# Fitting a nanobody to a helical face of a YolD-like protein

This site on a YolD-like family protein from Priestia posed a mixed chemical problem. Aromatic and aliphatic side chains lay among glutamates and amides along a helix, so a binder had to cover greasy surface without stranding the polar groups beside it. All structures and binding outcomes described here were computed, not measured.

Target sequence: MNKQPEASQPLLTEEQMEQINFTLIEALHTNKQVYLTYYKNGHRITETGFIQFVDSLGNLFVFIDEVFELKNKMRLSELIDVRFV

Starting nanobody (VHH): QVQLVETGGGLVQPGGSLRLSCTASGFTISKYNMYWVRQAPGKGLEWLSGIFGKGGRTSYARSVKGRFTISRDNAKNTLYLQMNSLQPDDTAVYFCVKLAPQFLGGGGMDYWGQGTQVTVSS

The predicted pose of the binder on its target:
């Protein structure tokens, strides 16, 4: 069976990755609200909220969404985009 | 070989100004995100400011926004931090940093300068 492209995580350019890194660091230290787009279970998901913690060695970050639900199983490698609201 | 060398630190009175310089070698500074970070005596590292490699977008911590300005001179391969309205709480070792991308799972290395001491005393 051939794998369909929509099931794969999208590839990011070097510039996209550096933009995500720059915005992630600012968001973490300023606690400003972001739109977070990530890939999970074959789906692209966008949520609004706040970056609380980043562990680059552990490939993890902590996100609290706009209804203040803590999400502590977020993987950095699944990030597609981070933008300020 | 990548090197970052900070200069311009020193002793200054409260309300004074200093400009820090960070000269880079081994890479082209305008292609990468660059940061200023400080460590006050007995405290952890504090992120202060960043400048985005392409386009020059800047960011600042709340503690320094409006007082500090990050900039760069691409011809000199040099990053700057203009610090105004300095207060005793700004006393620290200031570091110039090139960070590896955070979400790549540790690809590449972080590079740090040796730091320059800034002392603000009344």
């Amino acid at each position: 069976m051939n794998k369909q492209p929509e099931a794969s995580q999208p590839l990011l350019t070097e510039e996209q990755m550096e933009q995500i890194n720059f915005t992630l660091i600012e968001a973490l230290h300023t606690n400003k609200q972001v739109y977070l787009t990530y890939y999970k279970n074959g789906h692209r998901i966008t949520e609004t909220g706040f970056i609380q913690f980043v562990d680059s060695l552990g490939n993890l970050f902590v996100f609290i969404d706009e209804v203040f639900e803590l999400k502590n199983k977020m993987r950095l490698s699944e990030l597609i985009d981070v933008r300020f609201v | 070989q990548v090197q970052l060398v900070e200069t311009g630190g020193g002793l200054v009175q409260p309300g004074g100004s200093l400009r820090l310089s960070c000269t880079a070698s081994g890479f082209t500074i305008s292609k990468y995100n660059m940061y200023w970070v400080r460590q006050a005596p007995g405290k952890g590292l504090e992120w202060l400011s960043g400048i985005f490699g392409k386009g020059g977008r800047t960011s600042y911590a709340r503690s320094v926004k409006g007082r500090f300005t990050i900039s760069r001179d691409n011809a000199k391969n040099t990053l700057y931090l203009q610090m105004n309205s300095l207060q005793p709480d700004d006393t620290a070792v200031y570091f110039c940093v090139k960070l590896a991308p955070q979400f790549l799972g540790g690809g590449g290395m972080d590079y740090w300068g040796q730091g320059t001491q800034v002392t603000v005393s009344s």

Numbering is sequential along each chain, not by an antibody convention. Every mutation was in the binder's recognition loops, CDR1 to CDR3. Each candidate was built on and compared with the current lead, initially the starting nanobody.

## Glycine 50 to phenylalanine, glutamine 102 to serine

Gly50 in CDR2 grazed target Phe22, while Gln102 in CDR3 contacted target Asn21, Ile25 and Ser56. With both mutations, binding was expected to decrease. No reliable pose emerged to explain the loss, and the lead stood.

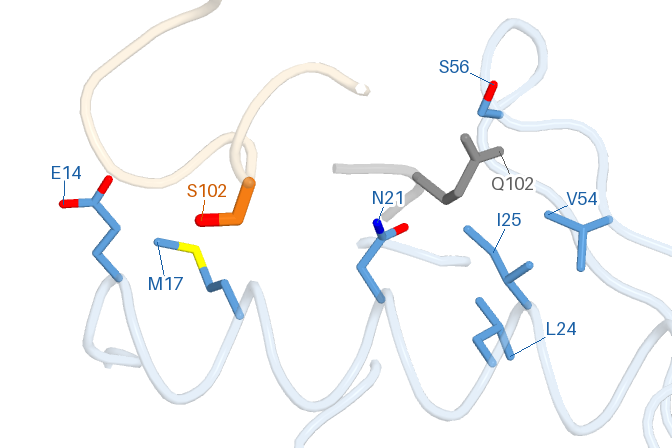
Glutamine 102 to serine, overlaid on the earlier pose near target Asn21 and Ile25, with the old side chain gray, the new orange and the target blue. Throughout, dashed lines are the polar contacts of just the one model drawn; the discussion ignores those that don't recur across predictions.

## Asparagine 33 to lysine, proline 101 to serine

Asn33 in CDR1 hydrogen-bonded to the target's Glu18 backbone and rested against its Phe22; Pro101 in CDR3 brushed target Asn21. The candidate ended up with far worse predicted binding and no dependable pose. Lysine may have been too long, or the loop too loose without proline.

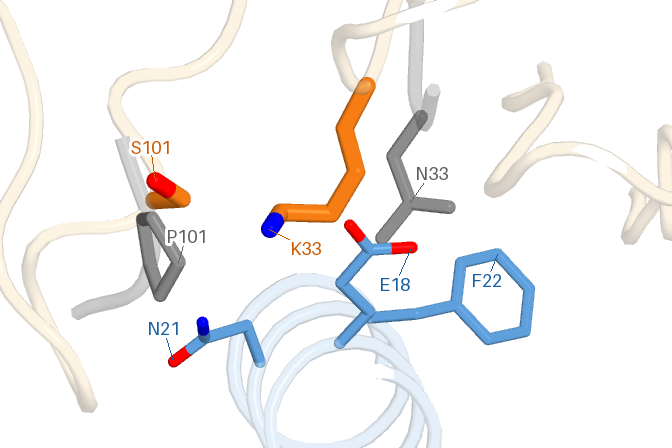
Asparagine 33 to lysine and proline 101 to serine, near target Glu18, Asn21 and Phe22.

## Leucine 104 to phenylalanine

Leu104 in CDR3 only skimmed target Met17. The candidate's modelled binding was judged equivalent, so the lead stayed. The ring settled against Met17, but that extra contact apparently added little.

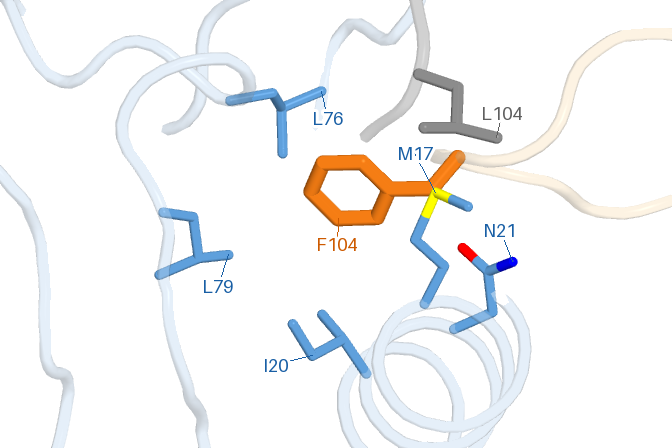
Leucine 104 to phenylalanine, near target Met17.

## Phenylalanine 103 to leucine

Phe103 in CDR3 lay against target Leu12, Met17, Ile20 and Leu76. This candidate behaved as an improved binder in the prediction and became the current lead. Leu103 kept all but the Leu12 contact and gained a backbone hydrogen bond to target Asn21, although binder Lys54 lost its salt bridge to target Glu15. The smaller hydrophobic side chain probably let the backbone seat better.

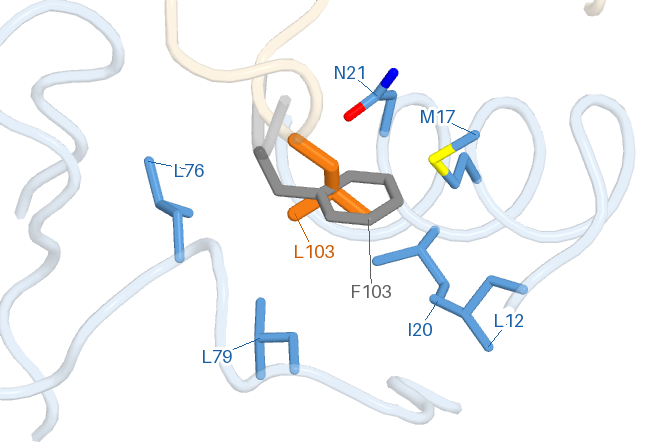
Phenylalanine 103 to leucine, among target Met17, Ile20, Asn21 and Leu76.

## Glycine 50 to threonine, phenylalanine 52 to tyrosine

In CDR2, Gly50 lightly touched target Phe22, and Phe52 covered target Glu18, Gln19 and Phe22. The pair appeared to compromise predicted binding severely and was dropped. Both mutations added bulk, suggesting crowding, though the pose was too uncertain to tell.

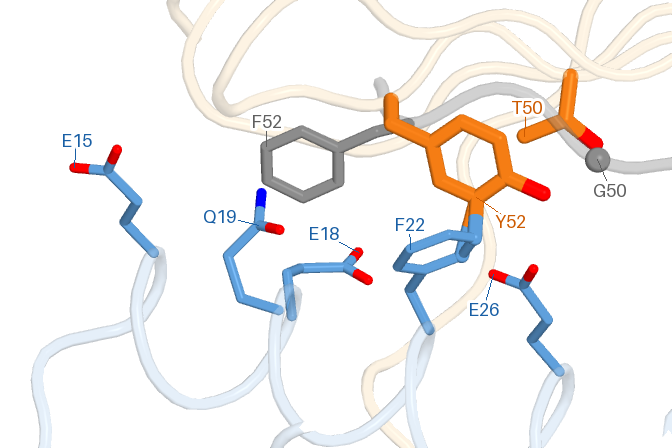
Glycine 50 to threonine and phenylalanine 52 to tyrosine, near target Glu18, Gln19 and Phe22.

## Proline 101 to aspartate, glycine 106 to proline

In CDR3, Pro101 grazed target Glu18, Asn21 and Ser56, and Gly106 grazed target Ser56 and Leu57. Binding was expected to stay level, and the lead was unchanged. Asp101 met target Asn21, while Pro106 remained peripheral. Gains elsewhere, including a salt bridge from binder Lys54 to target Glu18, may have offset binder Asn33 losing its bond to that glutamate's backbone.

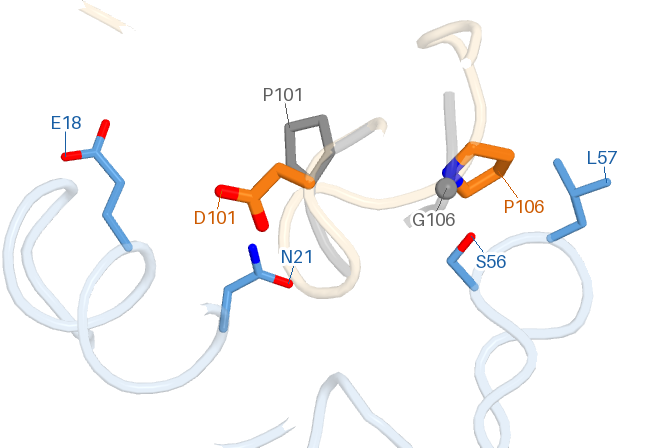
Proline 101 to aspartate and glycine 106 to proline, near target Asn21, Ser56 and Leu57.

## Asparagine 33 to tyrosine, glutamine 102 to valine

In the lead, Asn33 hydrogen-bonded to both backbone and side chain of target Glu18; Gln102 contacted target Asn21 and Ile25. Predicted binding ended up far worse. Without a credible pose, neither mutation could be singled out.

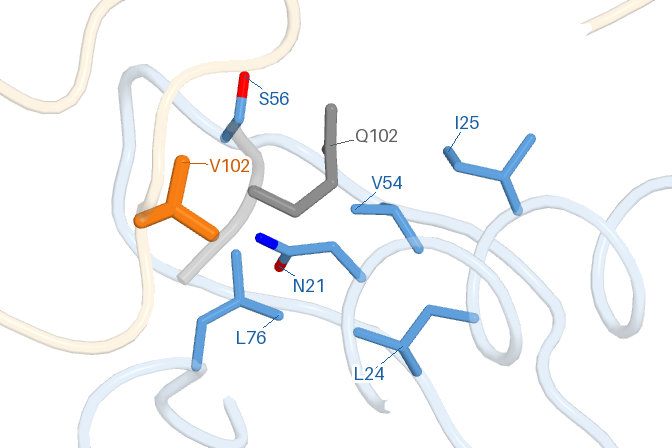
Glutamine 102 to valine, near target Asn21, Leu24 and Ile25.

## Asparagine 33 to tyrosine, phenylalanine 52 to serine

Asn33 and Phe52 both engaged target Glu18 and Phe22. Modelled binding was judged far worse, with no settled pose. Tyrosine plausibly could not reproduce asparagine's short-range hydrogen bonds, while serine offered little nonpolar cover.

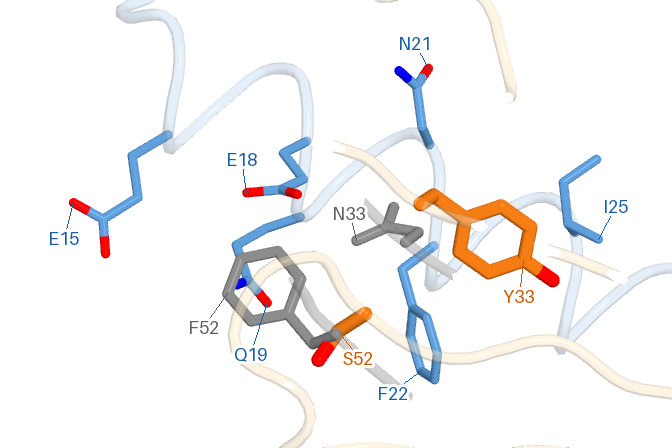
Asparagine 33 to tyrosine and phenylalanine 52 to serine, near target Glu18 and Phe22.

## Asparagine 33 to valine, isoleucine 51 to phenylalanine

Asn33 held target Glu18, whereas Ile51 in CDR2 scarcely reached target Phe22. The candidate behaved as a badly compromised binder in the prediction. Val33 met target Phe22 and Ile25 without hydrogen bonding, and Phe51 found no steady partner. The pose shifted, taking binder Tyr35 from target Phe22 toward His29, perhaps because a polar anchor was gone.

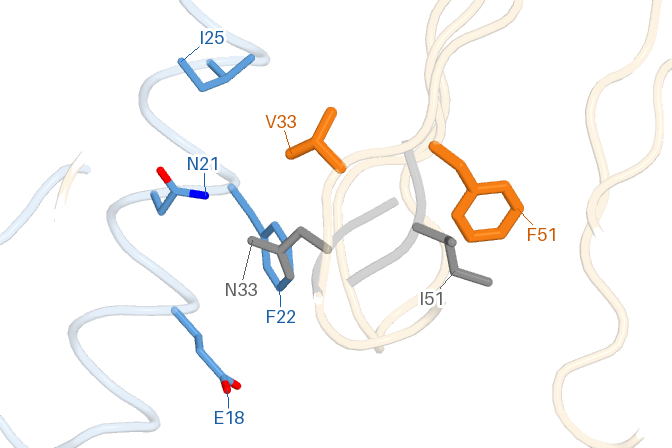
Asparagine 33 to valine and isoleucine 51 to phenylalanine, near target Glu18, Phe22 and Ile25.

## Phenylalanine 52 to valine, glycine 106 to proline

Phe52 spanned target Glu18, Gln19 and Phe22; Gly106 skimmed target Ser56 and Leu57. The pair appeared to boost predicted binding, and both entered the current lead. Val52 kept only Phe22, and Pro106 made no lasting contact. However, the binder's Lys54 backbone and Arg57 gained hydrogen bonds to target Gln19, and binder Gln102 reached target Leu24. Valine may have let CDR2 approach more closely, though its effect was not isolated.

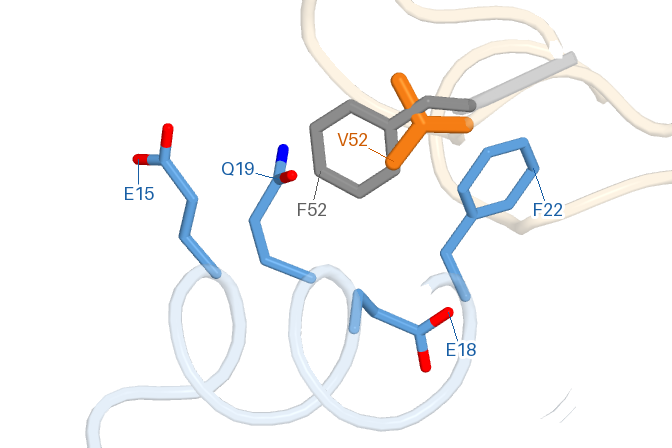
Phenylalanine 52 to valine, near target Glu18, Gln19 and Phe22.

## Glutamine 102 to valine

Gln102 lay against target Asn21, Leu24, Ile25 and Leu76. With valine there, binding was expected to decrease. Val102 kept the backbone hydrogen bond to Asn21 and reached target Val54, but no longer packed against Asn21. Glutamine's length and polar tip probably suited this mixed surface better.

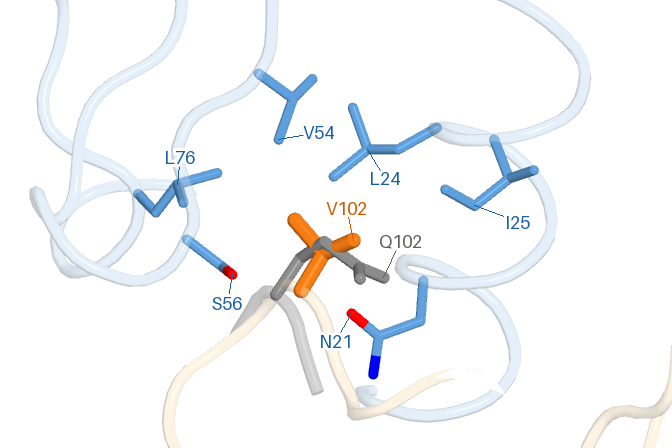
Glutamine 102 to valine, among target Asn21, Leu24, Ile25 and Val54.

## Leucine 99 to methionine

Leu99 in CDR3 rested on target Ile25. The binder ended up with worse predicted binding. Met99 hardly touched Ile25, suggesting that branched leucine filled this space better than a flexible, unbranched chain.

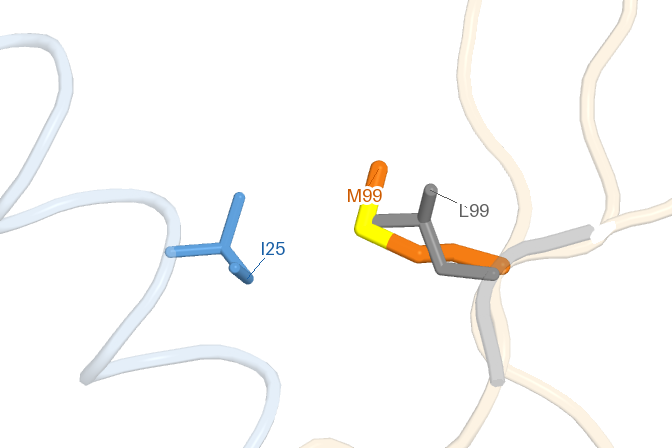
Leucine 99 to methionine, beside target Ile25.

## Tyrosine 32 to serine, leucine 104 to glycine

Tyr32 in CDR1 brushed target Glu18, and Leu104 now leaned on target Met17. Modelled binding was judged better, making this the current lead. Neither new residue made much contact, but binder Val52 reached target Glu18, as did backbone hydrogen bonds from binder Gly53 and Lys54. Binder Asn33 lost its bond to that glutamate's side chain. Trimming one or both positions may have helped CDR2 settle around it.

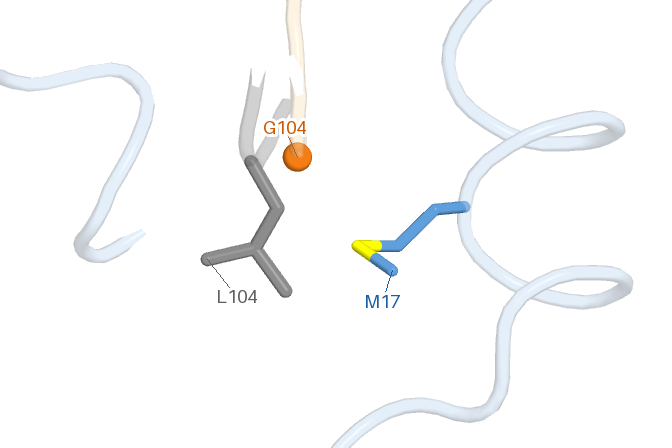
Leucine 104 to glycine, beside target Met17.

## Asparagine 33 to histidine, glutamine 102 to serine

Asn33 still held the target's Glu18 backbone, and Gln102 covered target Asn21, Leu24, Ile25 and Leu76. This candidate behaved as a much poorer binder in the prediction and lacked a reliable pose. A bulkier residue at 33 or lost reach at 102 could have been responsible.

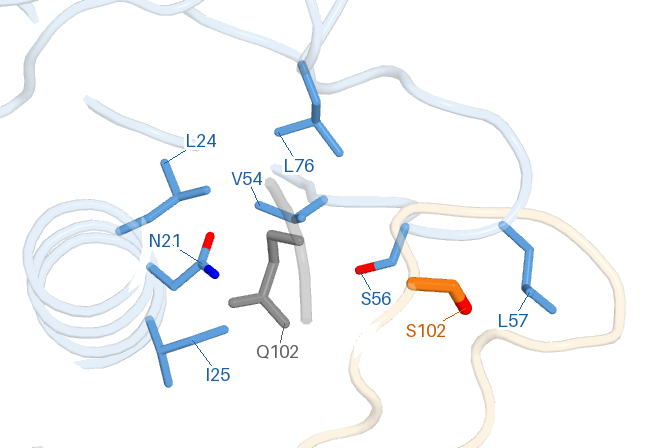
Glutamine 102 to serine, overlaid on the earlier pose near target Asn21, Leu24 and Ile25.

## Isoleucine 51 to methionine, serine 59 to arginine

In CDR2, Ile51 grazed target Phe22, and Ser59 sat against target Phe22 and Glu26. The pair appeared to compromise predicted binding heavily, leaving no trustworthy pose. Arginine may have been too large, despite the nearby negative charge.

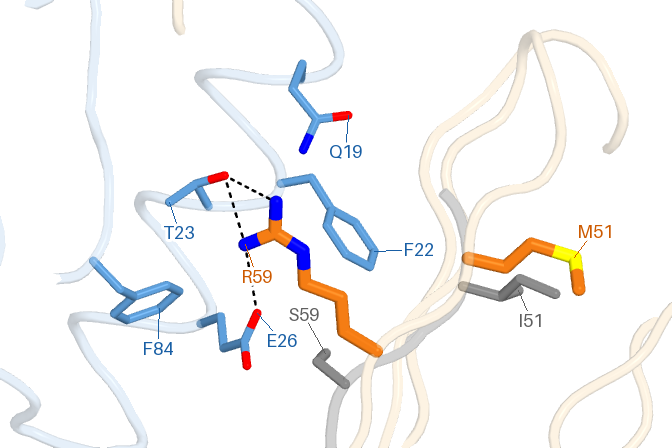
Isoleucine 51 to methionine and serine 59 to arginine, near target Phe22 and Glu26.

## Isoleucine 51 to methionine

Here Ile51, at the fringe of target Phe22, was mutated alone. Binding was expected to decrease, though less than with Arg59 added. Met51 remained marginal, but the pose shifted: binder Gly53 lost target Glu18, and binder Leu99 lost target Ile25. Isoleucine probably supported the loop's shape.

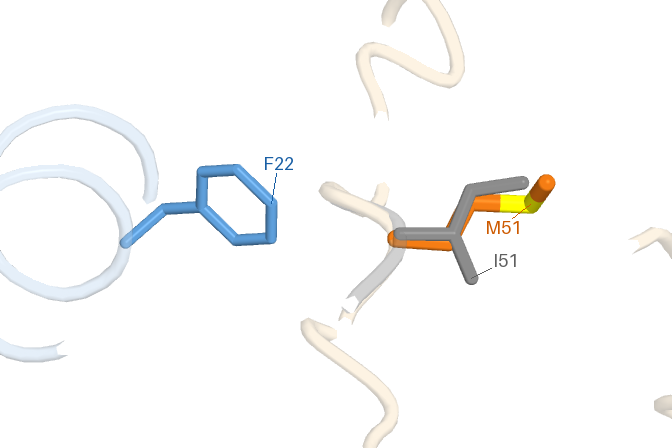
Isoleucine 51 to methionine, near target Phe22.

## Tyrosine 35 to phenylalanine, glycine 104 to arginine

Tyr35 in CDR1 pressed against target Phe22 and Ile25; Gly104 skimmed target Met17. Predicted binding ended up far worse. No firm pose was available to separate the missing hydroxyl's effect from arginine's bulk and charge.

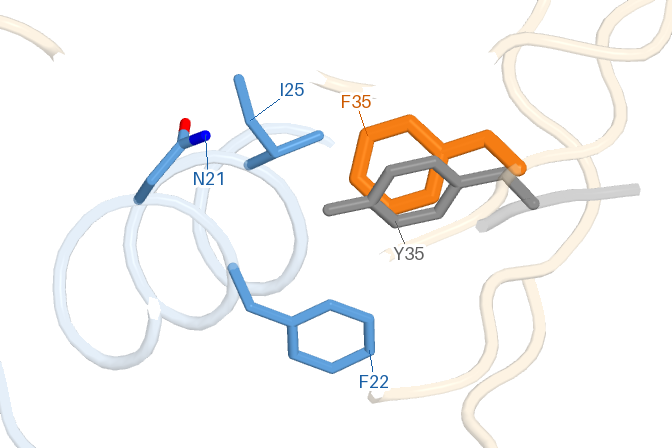
Tyrosine 35 to phenylalanine, near target Asn21, Phe22 and Ile25.

## Lysine 54 to serine, leucine 103 to tyrosine

Lys54 in CDR2 formed a salt bridge with target Glu15 and backbone hydrogen bonds to target Glu18 and Gln19. Leu103 nestled among target Met17, Ile20, Leu76 and Leu79. Modelled binding was judged worse, and the lead stood. Ser54 bonded only to Glu18. Tyr103 gained a hydrogen bond to the Leu79 backbone but left Leu76, and binder Gln102 lost much of its packing. Either the missing charge or the larger ring could explain the decline.

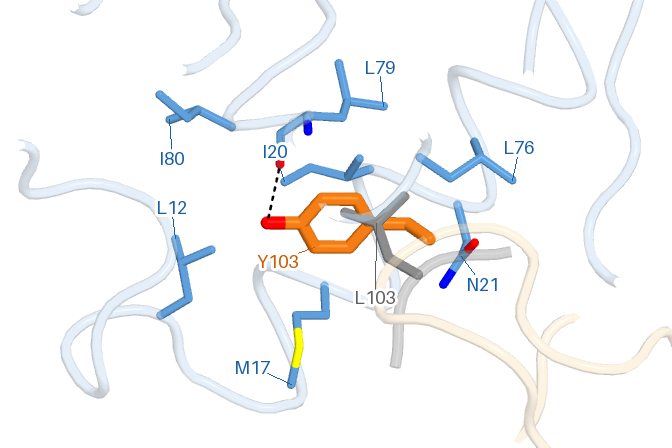
Leucine 103 to tyrosine, among target Met17, Ile20, Leu76 and Leu79.

## The resulting design and what the target wants

The best design carried phenylalanine 103 to leucine, phenylalanine 52 to valine, glycine 106 to proline, tyrosine 32 to serine and leucine 104 to glycine. It was predicted to bind far better than the start, with a confidently modelled interface.

Final sequence: QVQLVETGGGLVQPGGSLRLSCTASGFTISKSNMYWVRQAPGKGLEWLSGIVGKGGRTSYARSVKGRFTISRDNAKNTLYLQMNSLQPDDTAVYFCVKLAPQLGGPGGMDYWGQGTQVTVSS

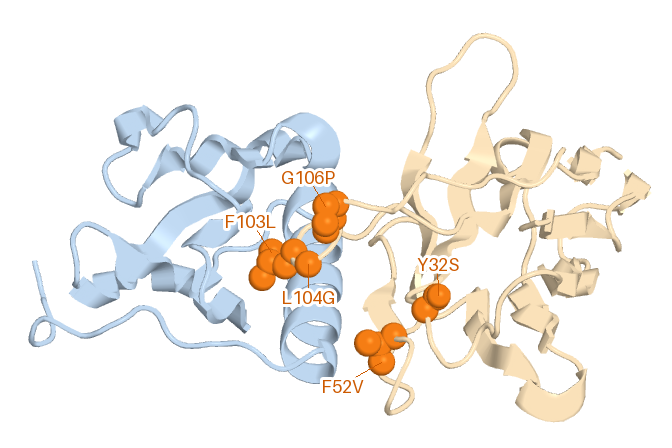
The final complex, with the target pale blue, the binder pale orange and side chains differing from the start as orange spheres.

The predictions favored compact hydrophobic contacts framed by hydrogen bonds. Binder Tyr35, Val52 and Ser59 surrounded target Phe22, while binder Asn33, Gly53, Lys54 and Arg57 supplied polar partners along target Glu15, Glu18, Gln19 and Thr23. Single mutations gave the clearest preferences: leucine at 103 for the patch around target Met17 and Ile20, leucine at 99 for target Ile25, long, polar glutamine at 102 across target Asn21, and isoleucine at 51, probably as loop support.

Paired mutations gave less certain guidance. The predictions favored keeping binder Asn33, since every candidate replacing it fared far worse, along with Tyr35 and a positive charge at 54. They disfavored candidates adding bulk at binder positions 50, 52 or 59, around target Phe22, and gave no reward for a larger hydrophobic side chain at 104.